Biochemist: The target is an acetyltransferase from Lactobacillaceae, of the group that includes N-acetylases of ribosomal proteins.

Target sequence: MRDVVQGNLIHLTEMRDGDAEWLQDTQWETGLLRNLSADALHPFTAAEYSELAADPDNDERFFFMIRANTDDGLLGWVMLDDVYLKNRRATLSIAVPVASDRGQGYGVDALNTILSFAFNELGLHKVTLEVNANNTAAIRAYEAAGFQREGINREAVFQDGQWLDLYAYGILAAEWW

Starting minibinder sequence: LEQEIHWVRFGINYFYNASKQLAKDLAAGDLDLIELGVEDKQGATNYLSVATEKLLAEIKKRS

The predicted pose of the binder on its target:
Amino acid sequence: MRDVVQGNLIHLTEMRDGDAEWLQDTQWETGLLRNLSADALHPFTAAEYSELAADPDNDERFFFMIRANTDDGLLGWVMLDDVYLKNRRATLSIAVPVASDRGQGYGVDALNTILSFAFNELGLHKVTLEVNANNTAAIRAYEAAGFQREGINREAVFQDGQWLDLYAYGILAAEWW
Amino acid sequence: LEQEIHWVRFGINYFYNASKQLAKDLAAGDLDLIELGVEDKQGATNYLSVATEKLLAEIKKRS
């Protein structure tokens, strides 16, 4: 697996011993849980993170750990979910939980690396994602990686006593170059 | 060699987009947006620097 998904700054790996606990512990970083889902806040246990990574026969989900090329240090995770092979599309999720790891280019490299996997290994036509309208940092990262906004689900997310729009983004294989 | 060229091409686009966004942030005058734009450009610079070094190393191997 390691040799298949190599990026410029990071590489993607399977979940290893201790990773699920790391994810459980770091999910409390400021803003992370609010930004991962439009649904109600649901912190995951280590067992629940392990379940996302389990099931090697499941062609509907690909869950990877993000690791720095320099020291193999754990940075976060990236996932293709709802993989639909008939129409060759999937939904993307990504997290880099620790604030000091953000702004280094790791997240954008992980996006590019999972897109290479999606387009070149799975043969997908399109990758989509949803993002809360107030998640300015993620929106910038997605747009820099070549994602385009395709829709607005108006007032779909209730957060901090206010309704937020939920944006839909997508990228086509031909657009990824 | 194809992978390294891709990383540089991707990095140039990433840097261009981060720089364009920072210019918008400066025009807006919002300190929080300016700080975010600086972080975006720093990440783009790091990515492109590493990609460029890898491409040059690969070219040297072939010469």
């Amino acid at each position: 697996m390691r040799d298949v998904v190599q990026g410029n700054l990071i590489h993607l790996t399977e979940m290893r011993d201790g990773d699920a606990e790391w994810l459980q512990d770091t999910q409390w970083e400021t803003g992370l849980l609010r930004n991962l889902s439009a649904d109600a806040l649901h912190p995951f246990t280590a067992a629940e993170y392990s379940e996302l990574a389990a099931d090697p026969d499941n062609d509907e989900r690909f869950f990877f750990m993000i690791r720095a090329n320099t020291d193999d240090g754990l940075l976060g995770w990236v996932m293709l979910d709802d993989v639909y092979l008939k129409n060759r599309r999937a939904t993307l999720s990504i997290a880099v939980p620790v604030a000091s790891d953000r702004g280094q280019g790791y997240g954008v490299d992980a996006l590019n690396t999972i897109l290479s996997f999606a387009f070149n290994e799975l043969g997908l036509h399109k990758v989509t994602l949803e993002v809360n309208a107030n998640n300015t940092a993620a929106i910038r990262a997605y747009e820099a990686a070549g994602f385009q906004r395709e829709g607005i689900n108006r007032e779909a997310v209730f957060q901090d006593g206010q309704w937020l729009d939920l944006y839909a983004y997508g990228i086509l294989a031909a657009e990824w170059w | 060699l194809e992978q390294e060229i891709h990383w540089v091409r991707f990095g140039i686009n990433y840097f261009y987009n981060a720089s364009k966004q920072l210019a918008k942030d400066l025009a807006a005058g919002d300190l929080d947006l300016i700080e975010l734009g600086v972080e975006d450009k720093q990440g783009a610079t790091n990515y492109l620097s590493v990609a460029t070094e890898k491409l040059l190393a690969e070219i040297k191997k072939r010469s």

Structural biologist: The structures and outcomes here are all computed predictions, and none has been tested experimentally.

Biochemist: What happens on changing the binder's tryptophan 7 to threonine?

Structural biologist: Trp7 rests against the target's Gly7 and Asn8. The substitution is predicted to leave stability about the same, so the starting design remains our reference, the best so far. Thr7 still reaches target Asn8, which suggests that the large ring is dispensable.

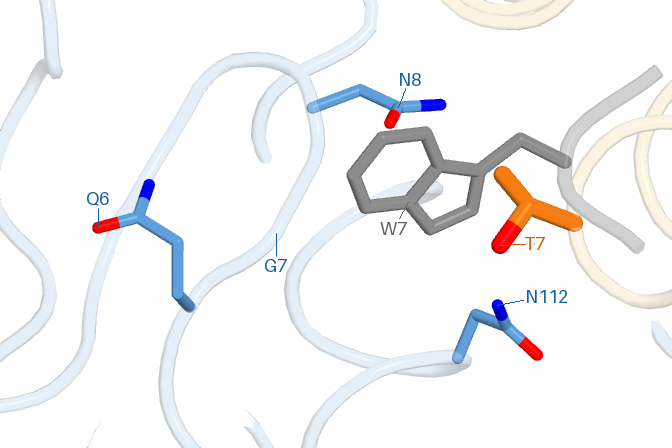
Tryptophan 7 to threonine, with the old side chain in gray, the new one in orange, and target Gln6, Gly7, Asn8 and Asn112 in blue. Dashes in these pictures mark polar contacts in a single prediction; some don't hold up in repeat predictions, and the text doesn't count them.

Biochemist: And leucine 36 to tryptophan with tyrosine 47 to valine?

Structural biologist: Leu36 lies against target Thr136, Ala137 and Arg140. Tyr47 contacts target Asn8, Leu9 and Asp109, and its backbone hydrogen-bonds to that asparagine. The pair is predicted to destabilize the complex greatly. Trp36 retains only target Thr136, and Val47 only target Leu9. Both patches seem to fit less well, but their effects cannot be separated.

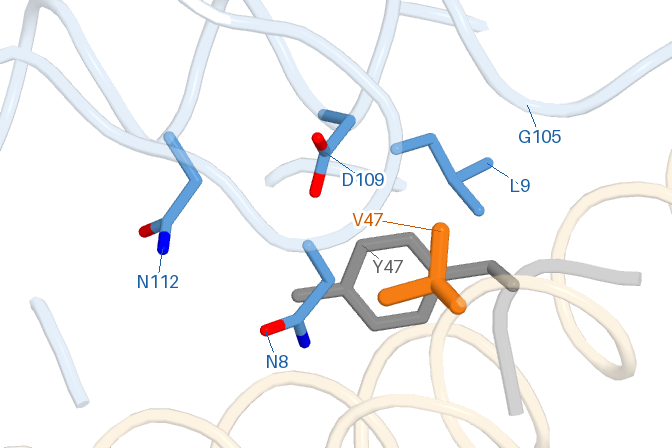
Tyrosine 47 to valine, beside target Asn8, Leu9 and Asp109.

Biochemist: What about histidine 6 to isoleucine with valine 50 to threonine?

Structural biologist: His6 hydrogen-bonds to target Asn112 and leans on target Trp176 and Trp177, while Val50 touches target Asn8 and Leu9. This design is predicted to destabilize the complex severely. The binder cannot be placed reliably, so there are no new contacts to interpret.

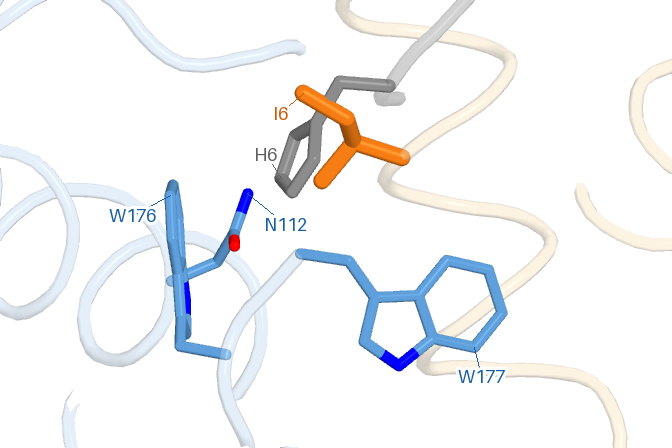
Histidine 6 to isoleucine, with target Asn112, Trp176 and Trp177.

Biochemist: What does glycine 43 to glutamate do?

Structural biologist: Gly43 shares a hydrogen bond with target Gly103, backbone to backbone. Glutamate is predicted to stabilize the complex, and this design becomes the reference. Glu43 hydrogen-bonds to the backbone of target Gly103 and lies along that loop through Gln104 and Gly105. The added contact may outweigh the loss of a salt bridge between binder Asp40 and target Arg140.

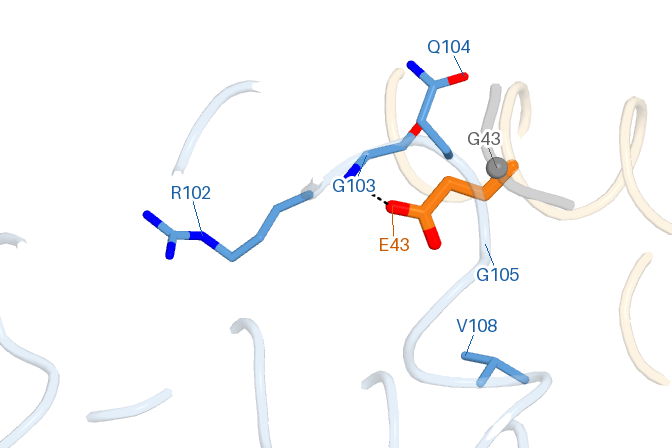
Glycine 43 to glutamate, beside target Gly103, Gln104 and Gly105.

Biochemist: How about glutamate 43 to glycine with serine 63 to glutamine?

Structural biologist: Glu43 has those loop contacts, whereas Ser63, at the binder's end, has no lasting target contact. Together the substitutions are predicted to destabilize the complex, so the reference keeps Glu43. Gly43 recovers its backbone bond but gives up the packing, a plausible cause. Gln63 gains no partner, though an indirect effect remains possible.

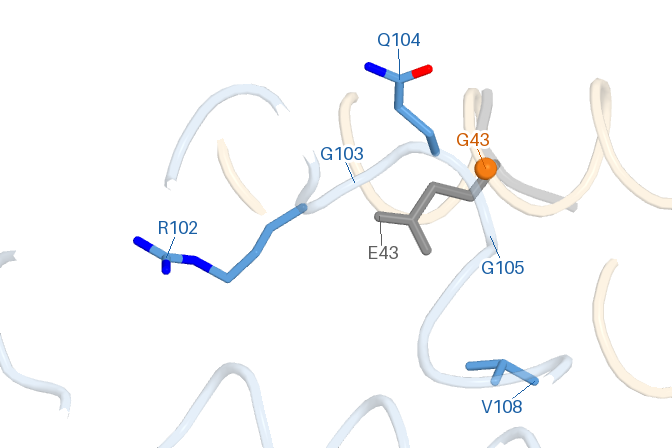
Glutamate 43 to glycine, next to target Gly103, Gln104 and Gly105.

Biochemist: And lysine 41 to phenylalanine?

Structural biologist: Lys41, on the binder's second helix, makes no consistent contact with the target. Predicted stability is essentially unchanged. Phe41 finds no partner either, so the ring presumably has nothing on the target to bury itself against.

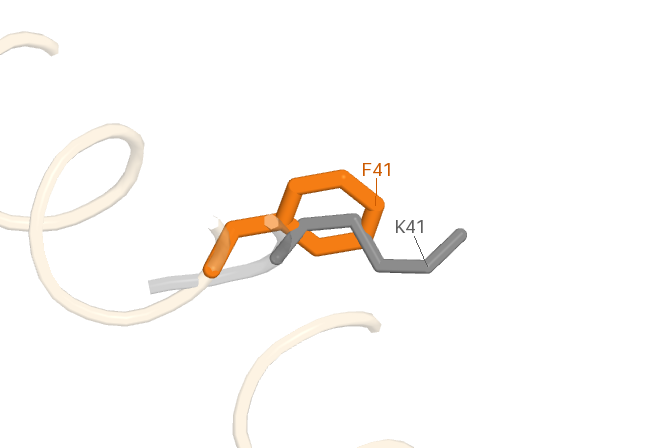
Lysine 41 to phenylalanine, with no target residue near enough to show.

Biochemist: What of glutamine 21 to arginine with lysine 54 to methionine?

Structural biologist: Gln21 rests on target Arg140, and Lys54 hydrogen-bonds to the backbone of target Asn8. The combination is predicted to destabilize the complex strongly. Arg21 still touches target Arg140, bringing two positive charges close, while Met54 only grazes target Asn8 and has no side-chain donor for the bond. Either could contribute, judging from this design alone.

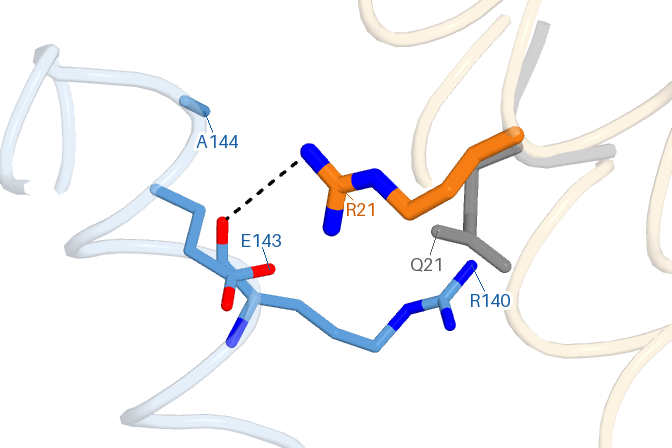
Glutamine 21 to arginine, with target Arg140, Glu143 and Ala144.

Biochemist: What if glutamine 21 to arginine comes with valine 50 to isoleucine?

Structural biologist: In the reference, Gln21 meets target Arg140, and Val50 meets target Asn8 and Leu9. This pairing is predicted to destabilize the complex. Arg21 again sits by target Arg140, but now forms a salt bridge with target Glu143. Ile50 keeps only target Leu9, and binder Glu43 and Asn46 lose their bonds to the target backbone. The larger isoleucine may nudge the second helix, though its effect is not isolated.

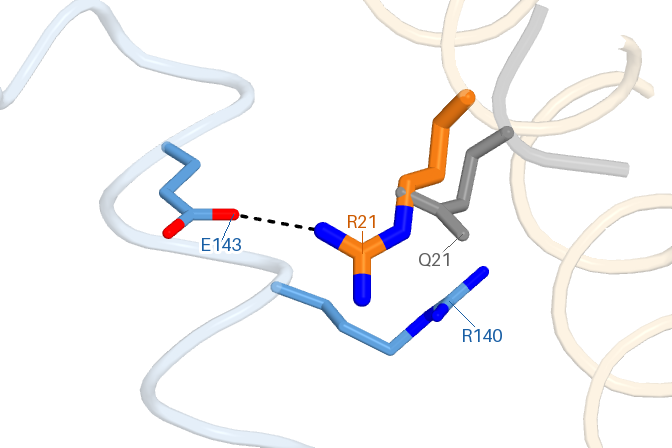
Glutamine 21 to arginine, near target Arg140 and Glu143.

Biochemist: How does glycine 37 to alanine fare?

Structural biologist: Gly37 just brushes target Arg140. Alanine is predicted to destabilize the complex. Its own contact is equally faint, but neighboring binder Leu36 loses target Ala137 and Arg140, and binder Asn46 loses its bond to target Gln104. Even a methyl group may disturb how this helix sits.

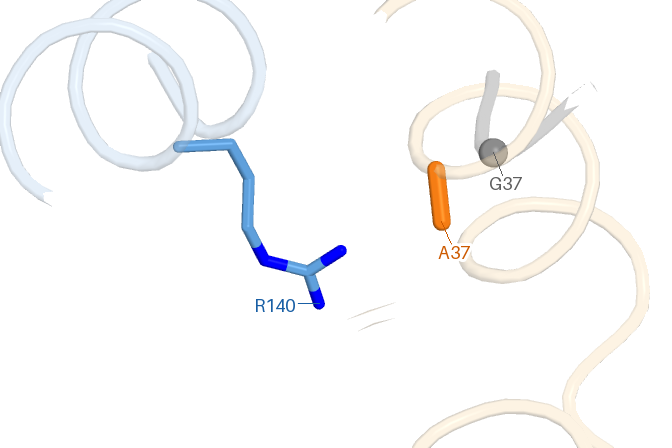
Glycine 37 to alanine, beside target Arg140.

Biochemist: And glutamate 4 to tyrosine with glycine 37 to tryptophan?

Structural biologist: Glu4 has no regular target partner, and Gly37 has only that glancing contact with target Arg140. The two are predicted to destabilize the complex greatly. Tyr4 stays unengaged. Trp37 presses against target Arg140, which loses its contact with binder Gln21 and its salt bridge with binder Asp25. Crowding at position 37 would fit the alanine result too, although Tyr4 cannot be excluded.

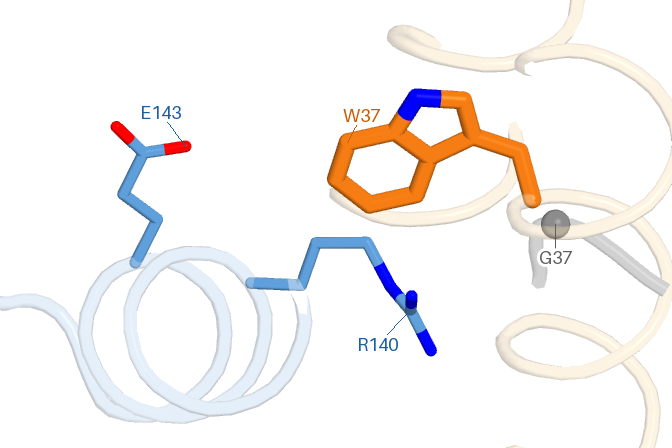
Glycine 37 to tryptophan, with target Arg140 and Glu143.

Biochemist: What comes of tyrosine 47 to asparagine?

Structural biologist: Tyr47 spans target Asn8, Leu9 and Asp109. This single substitution is predicted to destabilize the complex severely. No dependable binding arrangement emerges, so the new contacts are unknown. Probably a short polar side chain cannot replace the broad packing surface of the ring.

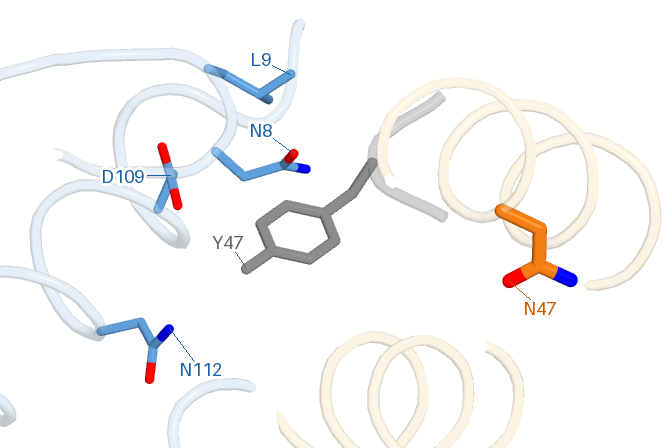
Tyrosine 47 to asparagine, overlaid on the reference's pose, with target Asn8, Leu9, Asp109 and Asn112.

Biochemist: And isoleucine 12 to leucine?

Structural biologist: Ile12, on the binder's first helix, has no sustained target contact. The swap makes no appreciable difference to predicted stability. Leu12 also stays out of the interface, and its similar size and hydrophobicity probably make it an easy replacement.

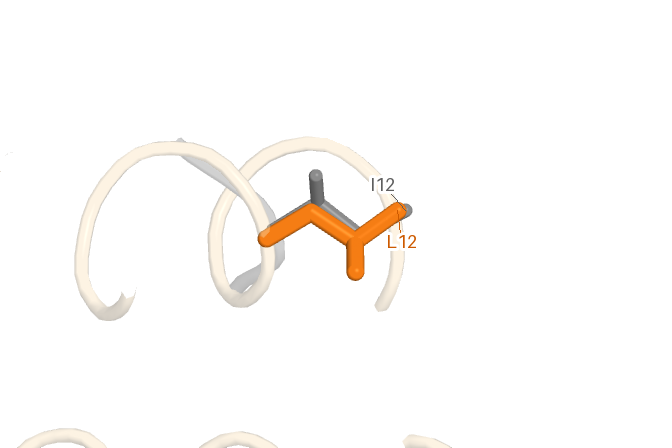
Isoleucine 12 to leucine, with no target residue close enough to draw.

Biochemist: What about alanine 23 to glutamine with glutamate 43 to glycine?

Structural biologist: Ala23 has no persistent target contact, while Glu43 lies along target Gly103 to Gly105. This design is predicted to stabilize the complex, and both substitutions pass into the new reference. Gly43 resumes its backbone bond with target Gly103, and binder Tyr14 gains contact with target Gly105. Gln23 does not engage the target, so the contacts do not readily explain the gain.

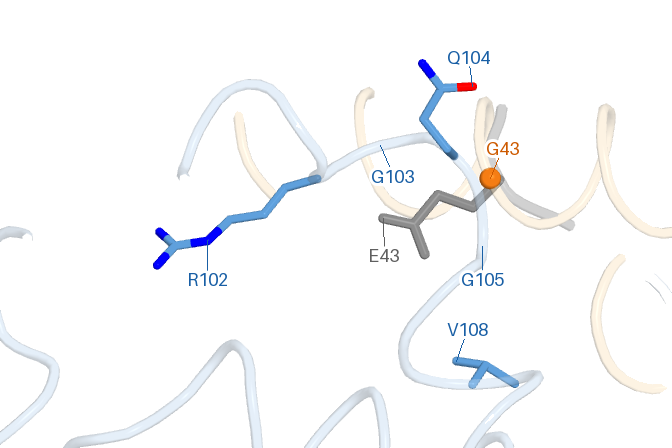
Glutamate 43 to glycine, with target Gly103, Gln104, Gly105 and Val108.

Biochemist: From there, what does alanine 18 to valine do?

Structural biologist: Ala18 has no firm contact with the target. The complex is predicted to be about as stable with valine, so the reference stands. Val18 skims target Ala144. Binder Asn17 and Gln21 gain bonds to the target backbone while binder His6 and Tyr14 lose some packing, perhaps an even trade.

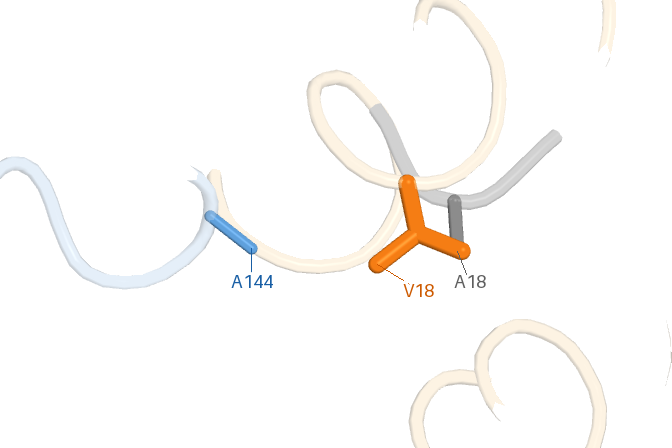
Alanine 18 to valine, near target Ala144.

Biochemist: And glycine 43 to leucine?

Structural biologist: Gly43 holds the backbone bond to target Gly103. Leucine is predicted to destabilize the complex strongly. It covers target Gly103 to Gly105 as glutamate does, but without the hydrogen bond, and binder Asn46 loses its bond to target Gln104. This loop seems to need a polar link, which glycine and glutamate can both provide.

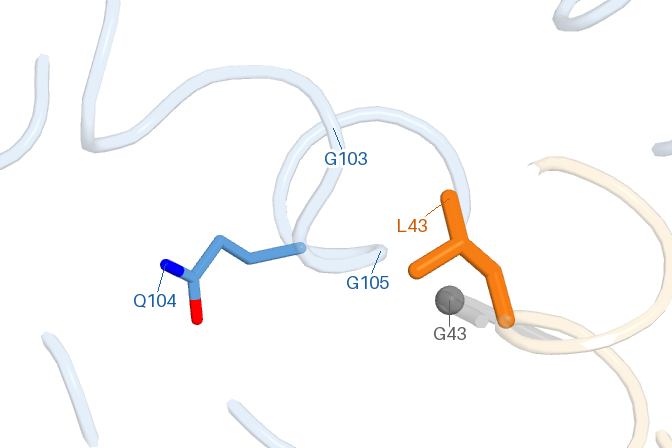
Glycine 43 to leucine, beside target Gly103, Gln104 and Gly105.

Biochemist: What happens with lysine 54 to isoleucine?

Structural biologist: Lys54 hydrogen-bonds to the backbone of target Asn8. Replacing it is predicted to destabilize the complex greatly. Ile54 hardly reaches that residue, and binder His6 loses its bond to target Asn112. As with methionine, the likely problem is a hydrophobic side chain where the target backbone needs a donor.

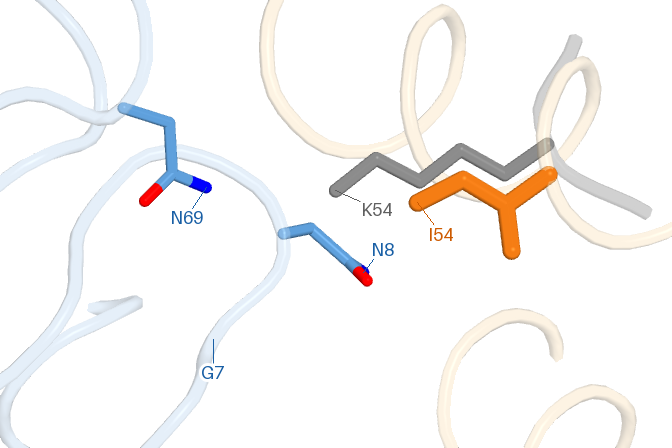
Lysine 54 to isoleucine, with target Gly7, Asn8 and Asn69.

Biochemist: How about histidine 6 to leucine with asparagine 46 to tyrosine?

Structural biologist: His6 contacts target Trp176 and Trp177, and hydrogen-bonds to the latter's backbone and to target Asn112. Asn46 bonds to the backbone of target Gln104. The pair is predicted to destabilize the complex sharply. Leu6 keeps only packing against target Trp177, and Tyr46 lies on target Leu9 and Gln104. Packing apparently fails to replace the hydrogen bonds, though each substitution's share is unknown.

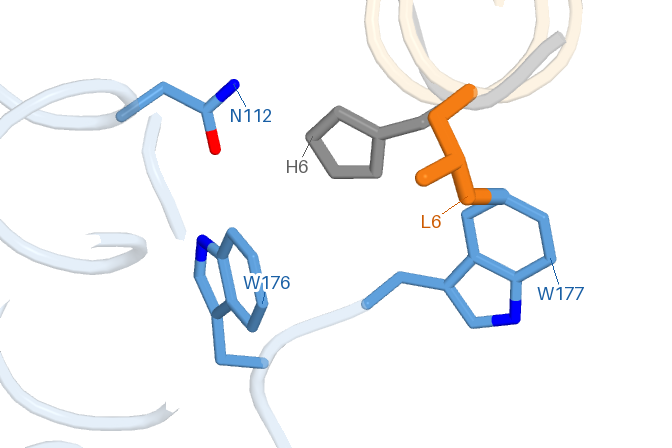
Histidine 6 to leucine, beside target Asn112, Trp176 and Trp177.

Biochemist: And isoleucine 12 to leucine with alanine 28 to glycine?

Structural biologist: Both sit on the binder's first helix without a regular target partner. Predicted stability stays about level. Neither new residue engages the target, which probably explains the tolerance.

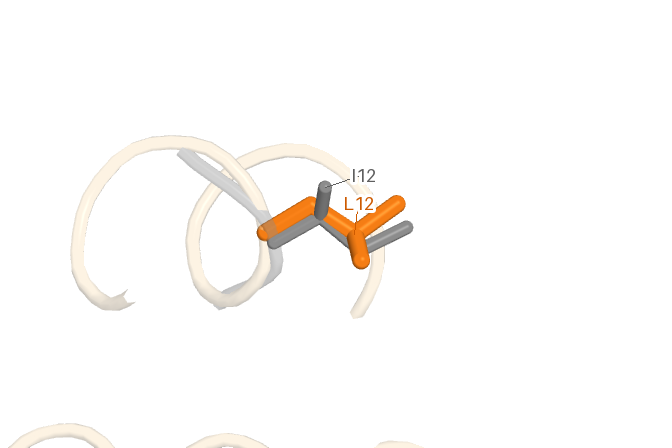
Isoleucine 12 to leucine, with no target residue within drawing range.

Biochemist: What does glutamine 21 to arginine do by itself?

Structural biologist: Gln21 lies against target Arg140. Arginine is predicted neither to stabilize nor to destabilize the complex appreciably, so the reference stays. Arg21 keeps that contact, and its salt bridge to target Glu143 may offset the repulsion between the arginines. This points toward Met54 and Ile50 as the liabilities in the earlier pairs, although the reference differs.

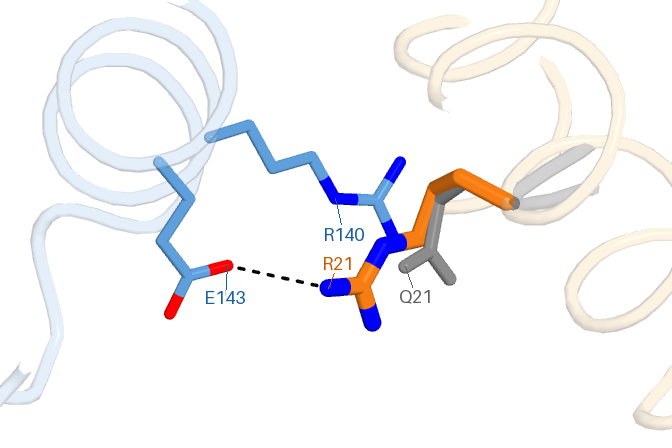
Glutamine 21 to arginine, alongside target Arg140 and Glu143.

Biochemist: Which design is best overall?

Structural biologist: The reference carrying Gln23 and Gly43: LEQEIHWVRFGINYFYNASKQLQKDLAAGDLDLIELGVEDKQGATNYLSVATEKLLAEIKKRS

With position 43 back to glycine, its only difference from the start is alanine 23 to glutamine. That substitution is predicted to stabilize the complex greatly relative to the start, and the interface is modelled with confidence. Gln23 has no lasting target contact, so any effect is presumably indirect.

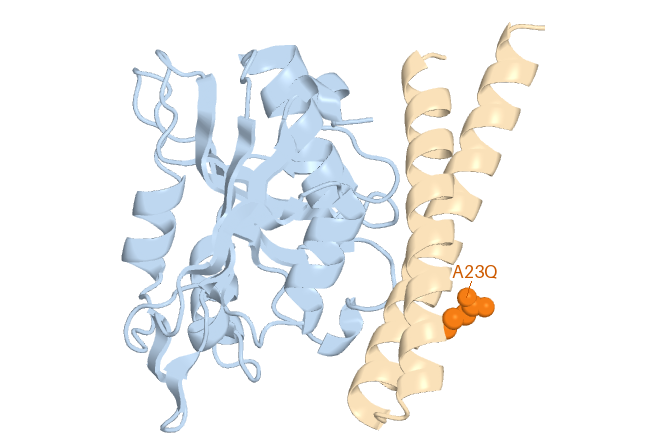
The whole final complex, with the target in pale blue, the binder in pale orange, and the side chain from alanine 23 to glutamine as orange spheres.

Biochemist: So what does this target want from a binder?

Structural biologist: The predictions favor hydrogen bonds to the backbone of its loops: binder Lys54 to target Asn8, binder Asn46 to target Gln104, and glycine or glutamate at binder position 43 to target Gly103. They also favor the binder's aromatic Tyr47 and compact Val50 over target Asn8 and Leu9, its polar His6 ring by target Asn112 and Trp177, and its Leu36 and Asp25 around target Arg140. Binder Phe10 and Tyr14 cover target Val108. Those two and Asp25 are never varied, and the evidence for binder positions 6, 36, 46 and 50 comes only from paired substitutions.

The predictions disfavor hydrophobic replacements for the hydrogen-bonding residues, small side chains at binder position 47, and growth beyond glycine at 37. Binder positions 7, 12, 18, 21, 28 and 41 tolerate the substitutions tried, and glutamine is favored at 23 even without a direct contact.